Target: UPF0102 protein CSB33_01035, from Bacteria.

Target sequence: MTALSRDFGRRCEERAAAWLAEQGYEILERNYVTPLGEIDLIARDRDVTVFIEVKARRDTRFGHPKQAVNRRKQEKLRRAGLFYLKSVQKTGCRMRFDVVAMIVPETGAPQMELIRNAF

Starting nanobody (VHH), numbered sequentially along the chain: QVQLVESGGGLVQVGGSLRLSCVVSGSIRSLGLMGWYRQAPGKRREMVADIQRSGSTNYAGSVKGRFTISRDNAKKTSYLQMNNVKPEDTGVYYCRLLTYGDYWGQGTQVTVSS

Backbone model:
Amino acid sequence: MTALSRDFGRRCEERAAAWLAEQGYEILERNYVTPLGEIDLIARDRDVTVFIEVKARRDTRFGHPKQAVNRRKQEKLRRAGLFYLKSVQKTGCRMRFDVVAMIVPETGAPQMELIRNAF
Amino acid sequence: QVQLVESGGGLVQVGGSLRLSCVVSGSIRSLGLMGWYRQAPGKRREMVADIQRSGSTNYAGSVKGRFTISRDNAKKTSYLQMNNVKPEDTGVYYCRLLTYGDYWGQGTQVTVSS
């Protein structure tokens, strides 16, 4: 990964966090590191703890691609999410996995989509 | 309504230190991610640091090792300790809060002089 690619991803995660906050989420953690993997964003949506994967791309010319999270990544995120809940002593709380899909054009505002309960 | 009020800005000599504070007031359910941003004249506002509910932190490369962000949830306050300041650190510093909305303070001026 180049320094520019990491900077792009970080800026996209920041944009996603701000956008989710306006959607009524409380943003709790960004780039939360666990022994089992990194979680892009952790938020609260009412009484639900939400673990969020941000999938950002610079542009697409050929329609609307799916932003699915593969099964191996899903398993890692579930494990990392449970690790988080244990670390904050909230293992009995409801949890959910969302995806923010983002297309960032060369100019103009990013196109944002929230996929709730993505897996 | 939620208000963020920065304080502690001012004039500081190169190599010196300054501590900025941001107090959150108003009716909020809870505190989320808190951050500090800055804007130099003619430049875009840039992230300086943020601090998560857990206490974990992120820093811009240009301030890493010199600045420290912290928070006191009981006082609804975030702090930015600025050490070994450089002329490039001159700008207006804004605090930010991401909790059921994206909230910004009005800013506090920091001017680094030789």

All structures and binding outcomes here were computed, and none was measured in an assay.

## Trial 1: Y59T+D102Y

Binder Y59, in CDR2, had no steady target contact. D102, in CDR3, lay against the target's helical E22 and made a backbone hydrogen bond to it, despite their matching charges. The takeaway for Y59T+D102Y was that predicted binding deteriorated sharply. No reliable pose emerged, and the starting design remained the incumbent. An aromatic ring may have been too bulky beside E22, though the mutations were not tested separately.

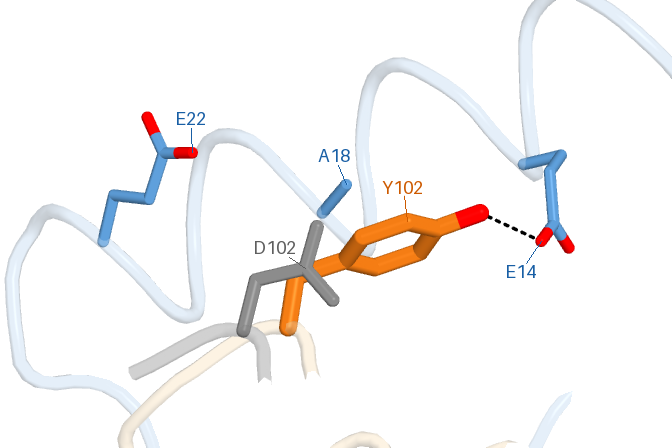
D102Y near target E14, A18 and E22, with the old side chain gray, the new one orange and the target's residues blue. In every panel, a dashed line is a polar contact in that particular model; a bond that most other predictions lack is treated as absent in the text.

## Trial 2: Q52Y+R96M

In CDR2, Q52 rested on target E29 and R30 and hydrogen-bonded to the R30 backbone. In CDR3, R96 formed a salt bridge with target E14. Were the binder to take on Q52Y+R96M, the predicted result would be a large loss of binding. The variant could not be placed with confidence and was dropped. Methionine cannot form a salt bridge, and tyrosine may have crowded the target strand; either could have been responsible.

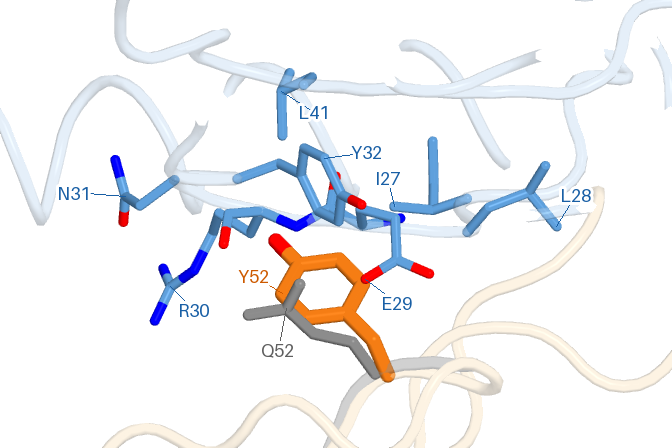
Q52Y laid onto the incumbent's pose, near target L28, E29 and R30.

## Trial 3: L31I

L31, in the binder's CDR1, only grazed target E26. Following L31I, the binder was predicted to bind more tightly, and the variant became the incumbent. Isoleucine made just as little contact, but its surroundings shifted. Binder S30 gained a hydrogen bond to target R44, and binder T99 settled against E26, while binder R53 lost its salt bridge to E26. The β-branched side chain may have acted indirectly, by adjusting the loop.

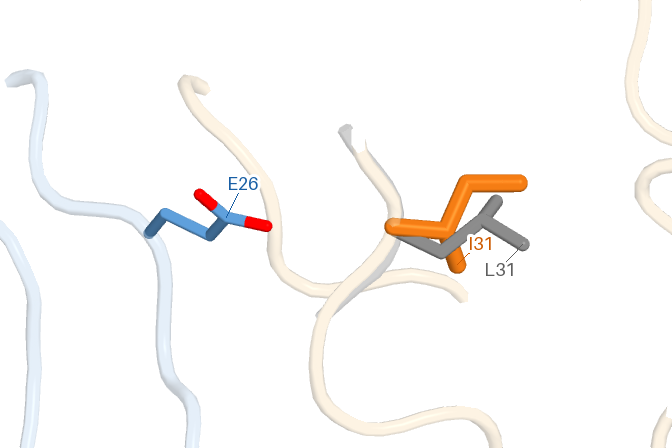
L31I beside target E26.

## Trial 4: T99S+D102N

Both mutations lay in CDR3, where T99 leaned on target E26 and D102 still held its negative charge near target E22. On the matter of T99S+D102N, predicted binding improved, and both were carried forward. S99 added a hydrogen bond to E26, and N102 hydrogen-bonded to E22 through its side chain. Elsewhere, binder R53 recovered its salt bridge, I31 made a backbone hydrogen bond to E26, and L33 reached target R30, while S30 released target R44. Replacing an acid with a similarly sized amide probably relieved repulsion, but the gain belonged to the pair.

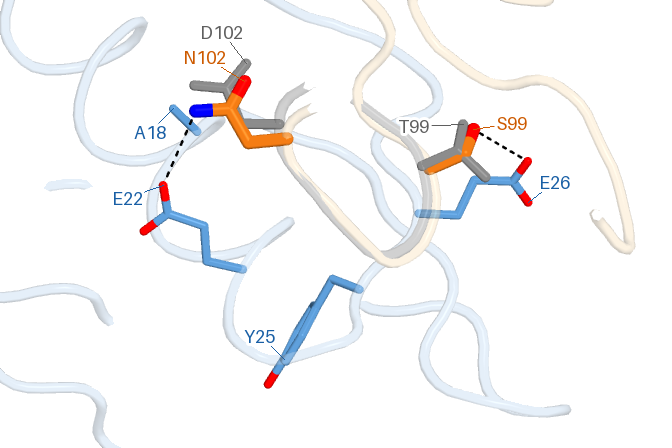
D102N and T99S with target A18, E22, Y25 and E26.

## Trial 5: R53V+N58K

R53, in CDR2, lay against target L28, shared a backbone hydrogen bond with it and formed a salt bridge with E26, but also came near the positive target R44. Binder N58 scarcely reached target R30. If R53V+N58K was made, the binder was expected to bind better, so this variant became the incumbent. V53 kept both L28 contacts, giving up the salt bridge along with the repulsion. K58 lay along target R30 and N31 and hydrogen-bonded to the R30 backbone. Valine's preference for extended backbone plausibly suited this strand, although either mutation could have contributed.

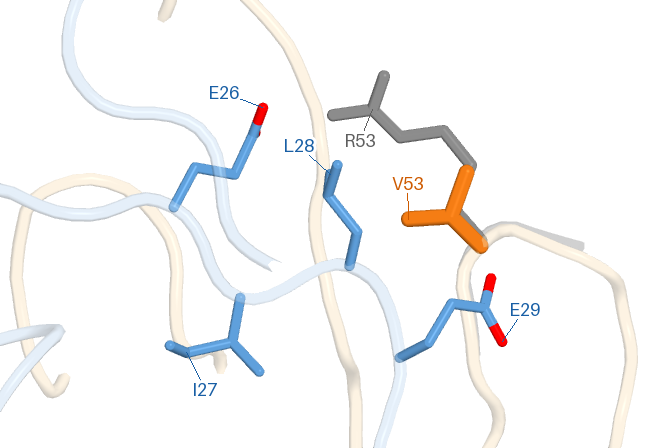
R53V alongside target E26, I27, L28 and E29.

## Trial 6: Q52K

Binder Q52 touched target E29 and hydrogen-bonded to the backbone of target R30. The takeaway for Q52K was that modelled binding deteriorated, and the incumbent stayed. Lysine lay across L28 and E29 without forming a salt bridge, and both it and binder K58 lacked the earlier hydrogen bonds to the R30 backbone. A long, positive side chain may have fitted poorly so near target R30.

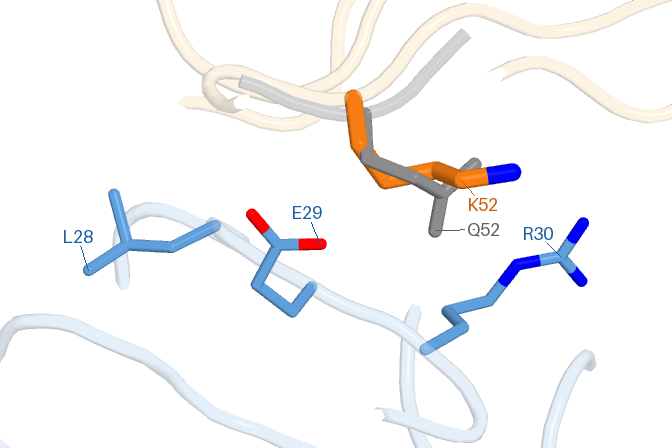
Q52K with target L28, E29 and R30.

## Trial 7: I31L+K58N

This trial restored two starting residues. Binder I31 only brushed target E26, whereas K58 contacted target R30 and N31. Were the binder to adopt I31L+K58N, the result would be little change in predicted binding, so the incumbent was retained. L31 stayed peripheral, N58 hardly reached R30, and binder Y100 lost a hydrogen bond to E26. The K58 contacts therefore looked dispensable, and the earlier benefit of I31 may have depended on its context.

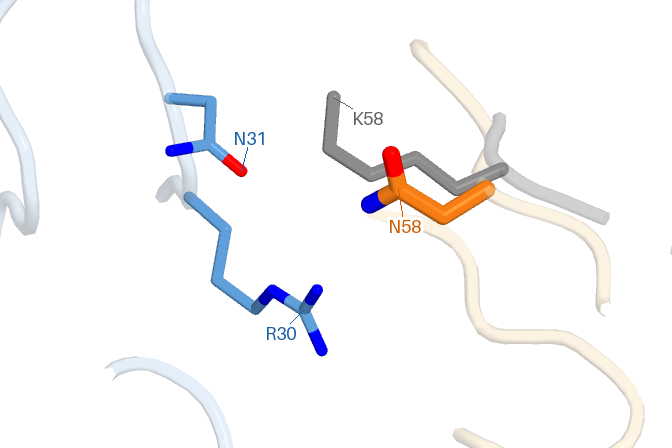
K58N near target R30 and N31.

## Trial 8: V53L

Binder V53 sat against target L28 and paired with its backbone. Following V53L, the binder was predicted to bind less tightly, and valine was kept. Leucine preserved both contacts and added a backbone hydrogen bond to target E29. Binder S30 regained its bond to target R44, while K58 lost its bond to the R30 backbone. These contacts did not readily explain the decline; the shorter, β-branched valine may simply have fitted the strand better.

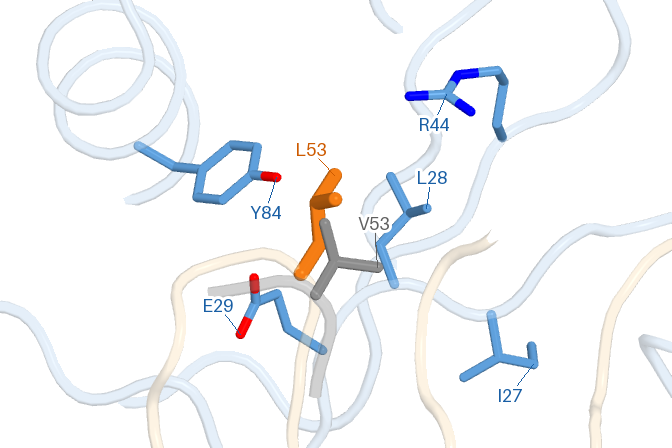
V53L among target I27, L28, E29, R44 and Y84.

## Trial 9: I31L+S99R

Binder I31 had marginal contact with target E26, while S99 lay against that glutamate and hydrogen-bonded to it. On the matter of I31L+S99R, predicted binding suffered heavily, and the pair was discarded. R99 did form a salt bridge with E26, and a few other contacts appeared. However, binder S30 and G32 lost their hydrogen bonds to E26, and L33 lost its backbone pairing with target I27. Since I31L had been tolerated in trial 7, arginine was the likelier cause, perhaps disrupting several bonds to make one.

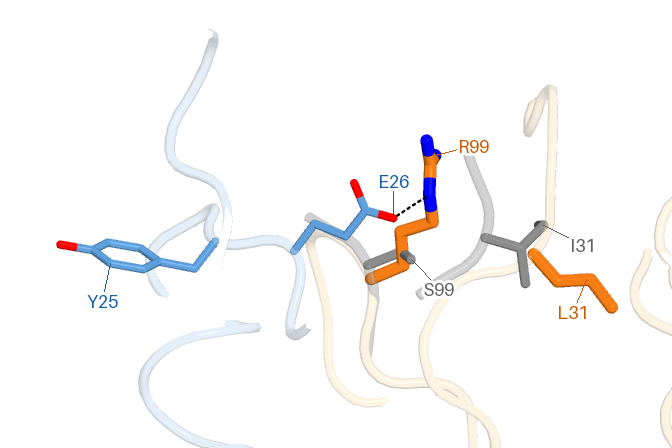
S99R and I31L with target Y25 and E26.

## Trial 10: S30R

S30, in CDR1, hydrogen-bonded to target E26. If S30R was made, the binder was expected to bind worse, which left the incumbent in place. The arginine touched E26 without forming a salt bridge and came close to the positive target residues R44 and K90. Binder G32 and S99 also lost their hydrogen bonds to E26. Charge repulsion and disturbance of this cluster probably both contributed.

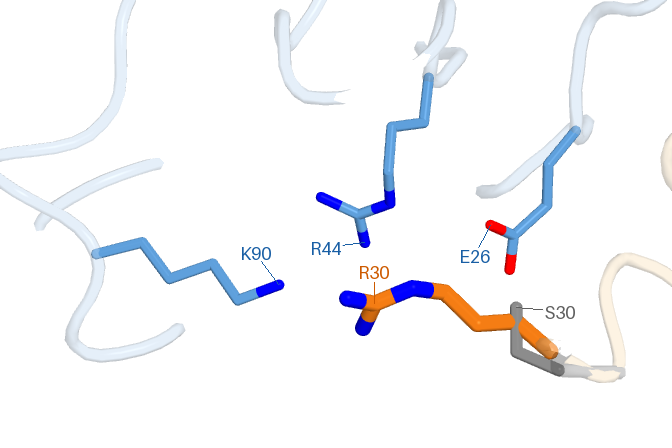
Binder mutation S30R near target E26, R44 and K90.

## Trial 11: V53R+N102D

Binder V53 rested on target L28, and N102 hydrogen-bonded to target E22. Both were returned to their starting identities. The takeaway for V53R+N102D was that computed binding deteriorated, so neither reversion was kept. R53 regained its salt bridge with E26 but again approached target R44, and D102 again set an acid beside E22. The two like-charge pairings probably outweighed the salt bridge, though their separate costs were unknown.

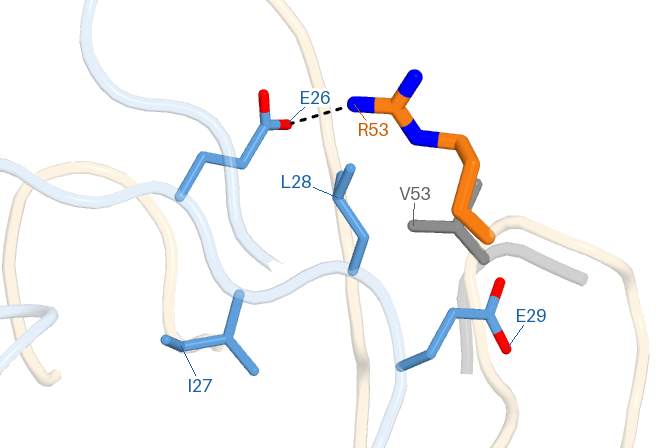
V53R with target E26, I27, L28 and E29.

## Trial 12: L98A

L98, in CDR3, nestled against A17, A18 and A21 on the target's helix and I27 on its strand, and also paired with the I27 backbone. Were the binder to take on L98A, the predicted result would be a severe loss of binding. Leucine was retained. Alanine kept the I27 contacts but reached none of the helical alanines, and binder N102 lost its hydrogen bond to E22. Leucine apparently filled a hydrophobic space between helix and strand that a methyl group could not.

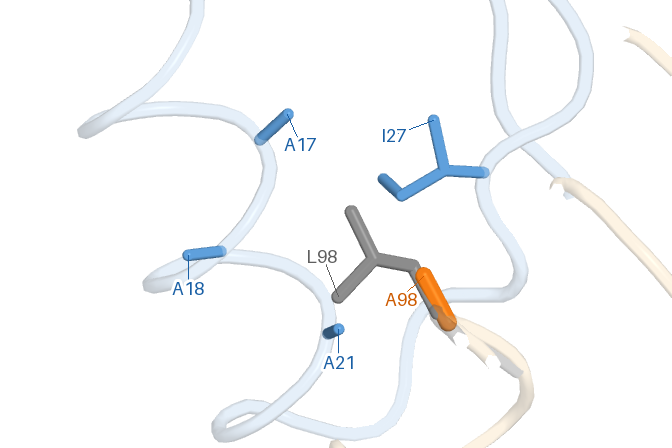
L98A facing target A17, A18, A21 and I27.

## Trial 13: S30T+G32L

Both CDR1 residues hydrogen-bonded to target E26, S30 through its side chain and G32 through its backbone. Following S30T+G32L, the binder was predicted to bind far less tightly. No dependable pose was found, and the incumbent stood. Threonine retains a hydroxyl, whereas leucine adds considerable bulk and restricts the backbone, so G32L was the more plausible cause, though it was not tested alone.

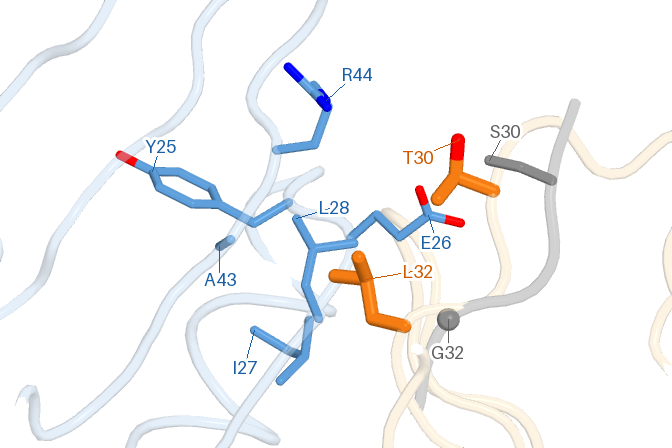
G32L and S30T laid onto the incumbent's pose, near target E26, I27, L28 and R44.

## Trial 14: V53S+K58T

In CDR2, V53 held target L28, and K58 lay along target R30 and N31. On the matter of V53S+K58T, modelled binding suffered greatly, and the variant was set aside. The binder adopted a different pose, with S53 hydrogen-bonding to target E14 and T58 to target R15, while S99 lost its bond to E26. Since K58 had appeared dispensable, losing the nonpolar contact with L28 may have been what freed CDR2 from the strand.

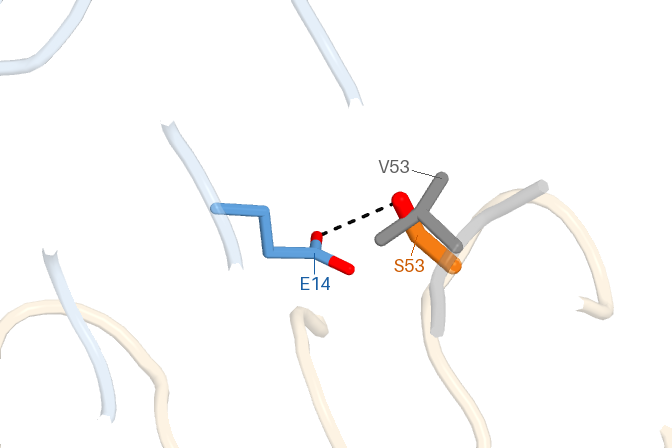
V53S near target E14, with the incumbent laid onto the new pose.

## Trial 15: I31Y+Q52S

Binder I31 sat at the fringe of target E26, and Q52 contacted target E29 and the R30 backbone. If I31Y+Q52S was made, the binder was expected to bind about equally well, so the incumbent was unchanged. Y31 remained peripheral, and binder Y100 lost its hydrogen bond to E26. S52 exchanged the bond to the R30 backbone for one to E29. Position 31 seemingly had room for a ring, and a small, neutral hydrogen-bonding residue could apparently stand in for glutamine.

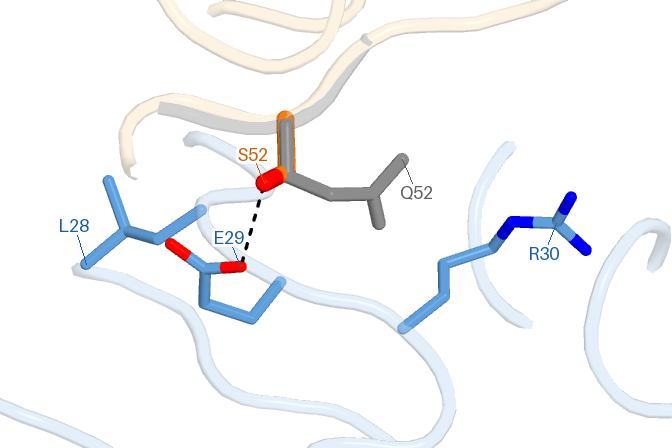
Q52S with target L28, E29 and R30.

## Trial 16: N102W

Binder N102 lay against target E22 and hydrogen-bonded to it. The takeaway for N102W was that predicted binding deteriorated drastically. The variant had no trustworthy pose and was not kept. Together with the tyrosine in trial 1, this single mutation suggested that the site beside the helix accommodated large aromatic side chains poorly.

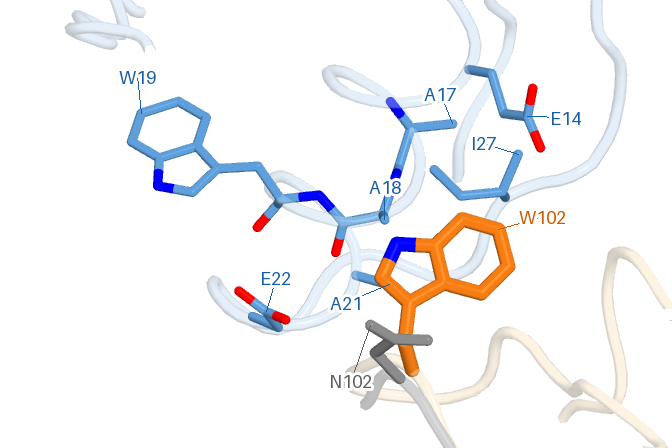
N102W laid onto the incumbent's pose, near target A18, W19, A21 and E22.

## Trial 17: G32R+L33F

Binder G32 made a backbone hydrogen bond to target E26. Its neighbor L33 paired with the backbone of target I27 and touched I27 and R30. Were the binder to adopt G32R+L33F, the result would be a steep loss of predicted binding. The pose was left unresolved, and the incumbent remained. Enlarging both residues probably kept CDR1 from approaching the strand closely enough to pair with it.

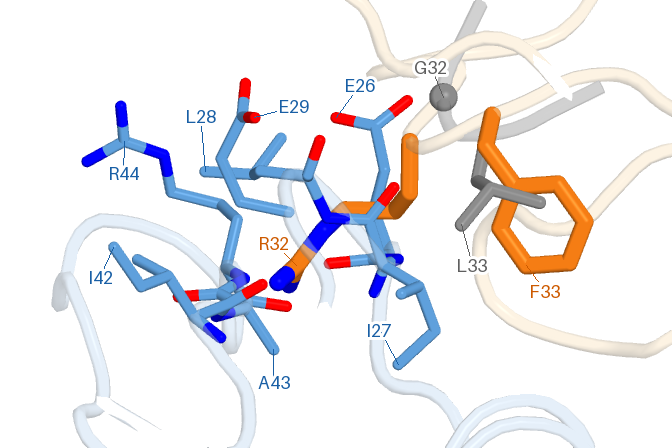
L33F and G32R laid onto the incumbent's pose, near target E26, I27, L28 and R44.

## Trial 18: G32L+L33R

Here too, binder G32 and L33 had held target E26 and I27 through backbone hydrogen bonds. Following G32L+L33R, the binder was predicted to bind much less tightly. It had no convincing pose and was dropped. Besides the added bulk at position 32, arginine would have brought a positive charge toward nonpolar I27 and positive target R30. Either change might have sufficed.

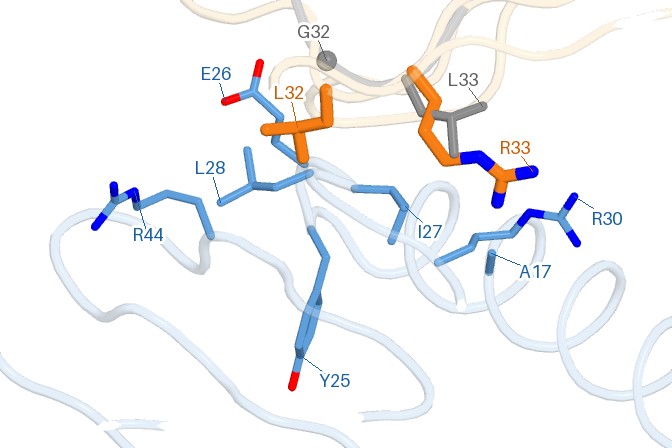
G32L and L33R laid onto the incumbent's pose, near target E26, I27, L28 and R30.

## Trial 19: G32S+S54D

Binder G32 bonded to target E26, while S54, in CDR2, hydrogen-bonded to target E29 through both backbone and side chain. On the matter of G32S+S54D, computed binding suffered badly. No pose could be assigned with confidence, and the incumbent held. Aspartate would have replaced a hydrogen-bond donor with a negative charge beside E29, and even serine may have been too large at position 32. The two effects could not be separated.

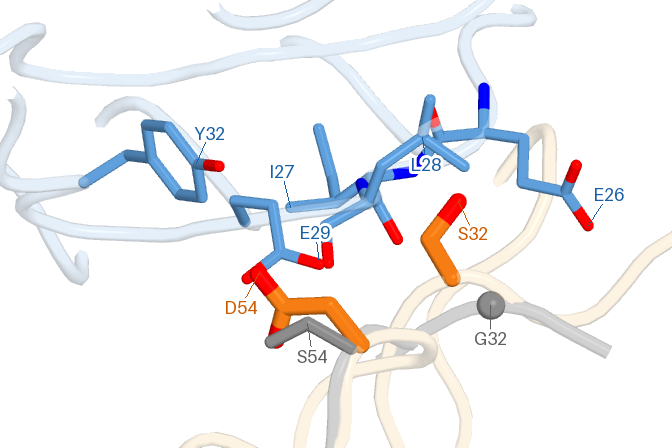
G32S and S54D laid onto the incumbent's pose, near target E26, I27, L28 and E29.

## The resulting design

The best design came from trial 5 and carried L31I+R53V+N58K+T99S+D102N. Its interface was modelled with confidence, and its predicted binding was far better than that of the starting design.

Final sequence: QVQLVESGGGLVQVGGSLRLSCVVSGSIRSIGLMGWYRQAPGKRREMVADIQVSGSTKYAGSVKGRFTISRDNAKKTSYLQMNNVKPEDTGVYYCRLLSYGNYWGQGTQVTVSS

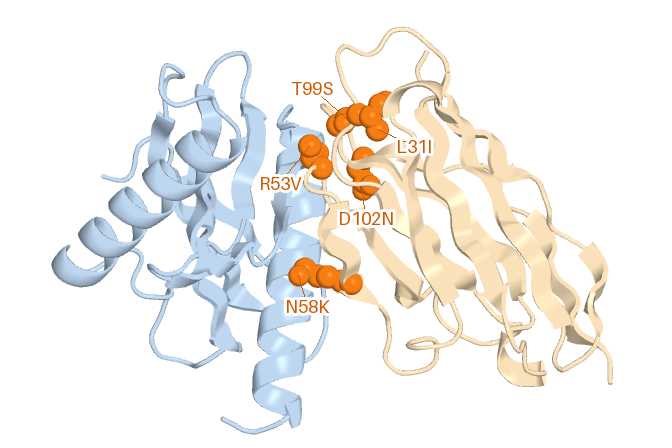
The whole final complex, with the target pale blue, the binder pale orange and the side chains that differ from the start shown as orange spheres.

## What the target wanted

The predictions favored a binder that followed the target's backbone, with binder L33, V53, Y100 and G101 hydrogen-bonding to the main chain of target I27, L28, Y25 and A21, respectively. Binder L98 supplied the hydrophobic anchor between helix and strand. At position 53, compact, β-branched valine fared best. Every variant that replaced binder G32 lost its pose, although each carried a second mutation.

Around the target's glutamates, the predictions favored small, neutral hydrogen-bonding side chains: binder S30 and S99 at E26, S54 at E29, and N102 at E22. Binder position 52 accepted glutamine or serine, while positions 31 and 58 appeared more permissive. Binder Y37 bonded to target E14 and binder D50 formed a salt bridge with target R30, but neither was varied.

The predictions disfavored shrinking binder L98, adding bulk at 32 or 102, and placing acids beside target E22 or, less certainly, E29. They also disfavored reaching for the glutamates with long, positive side chains. Variants with arginine at binder 30, 53 or 99, or lysine at 52, all had weaker predicted binding than the final design, even when a salt bridge formed.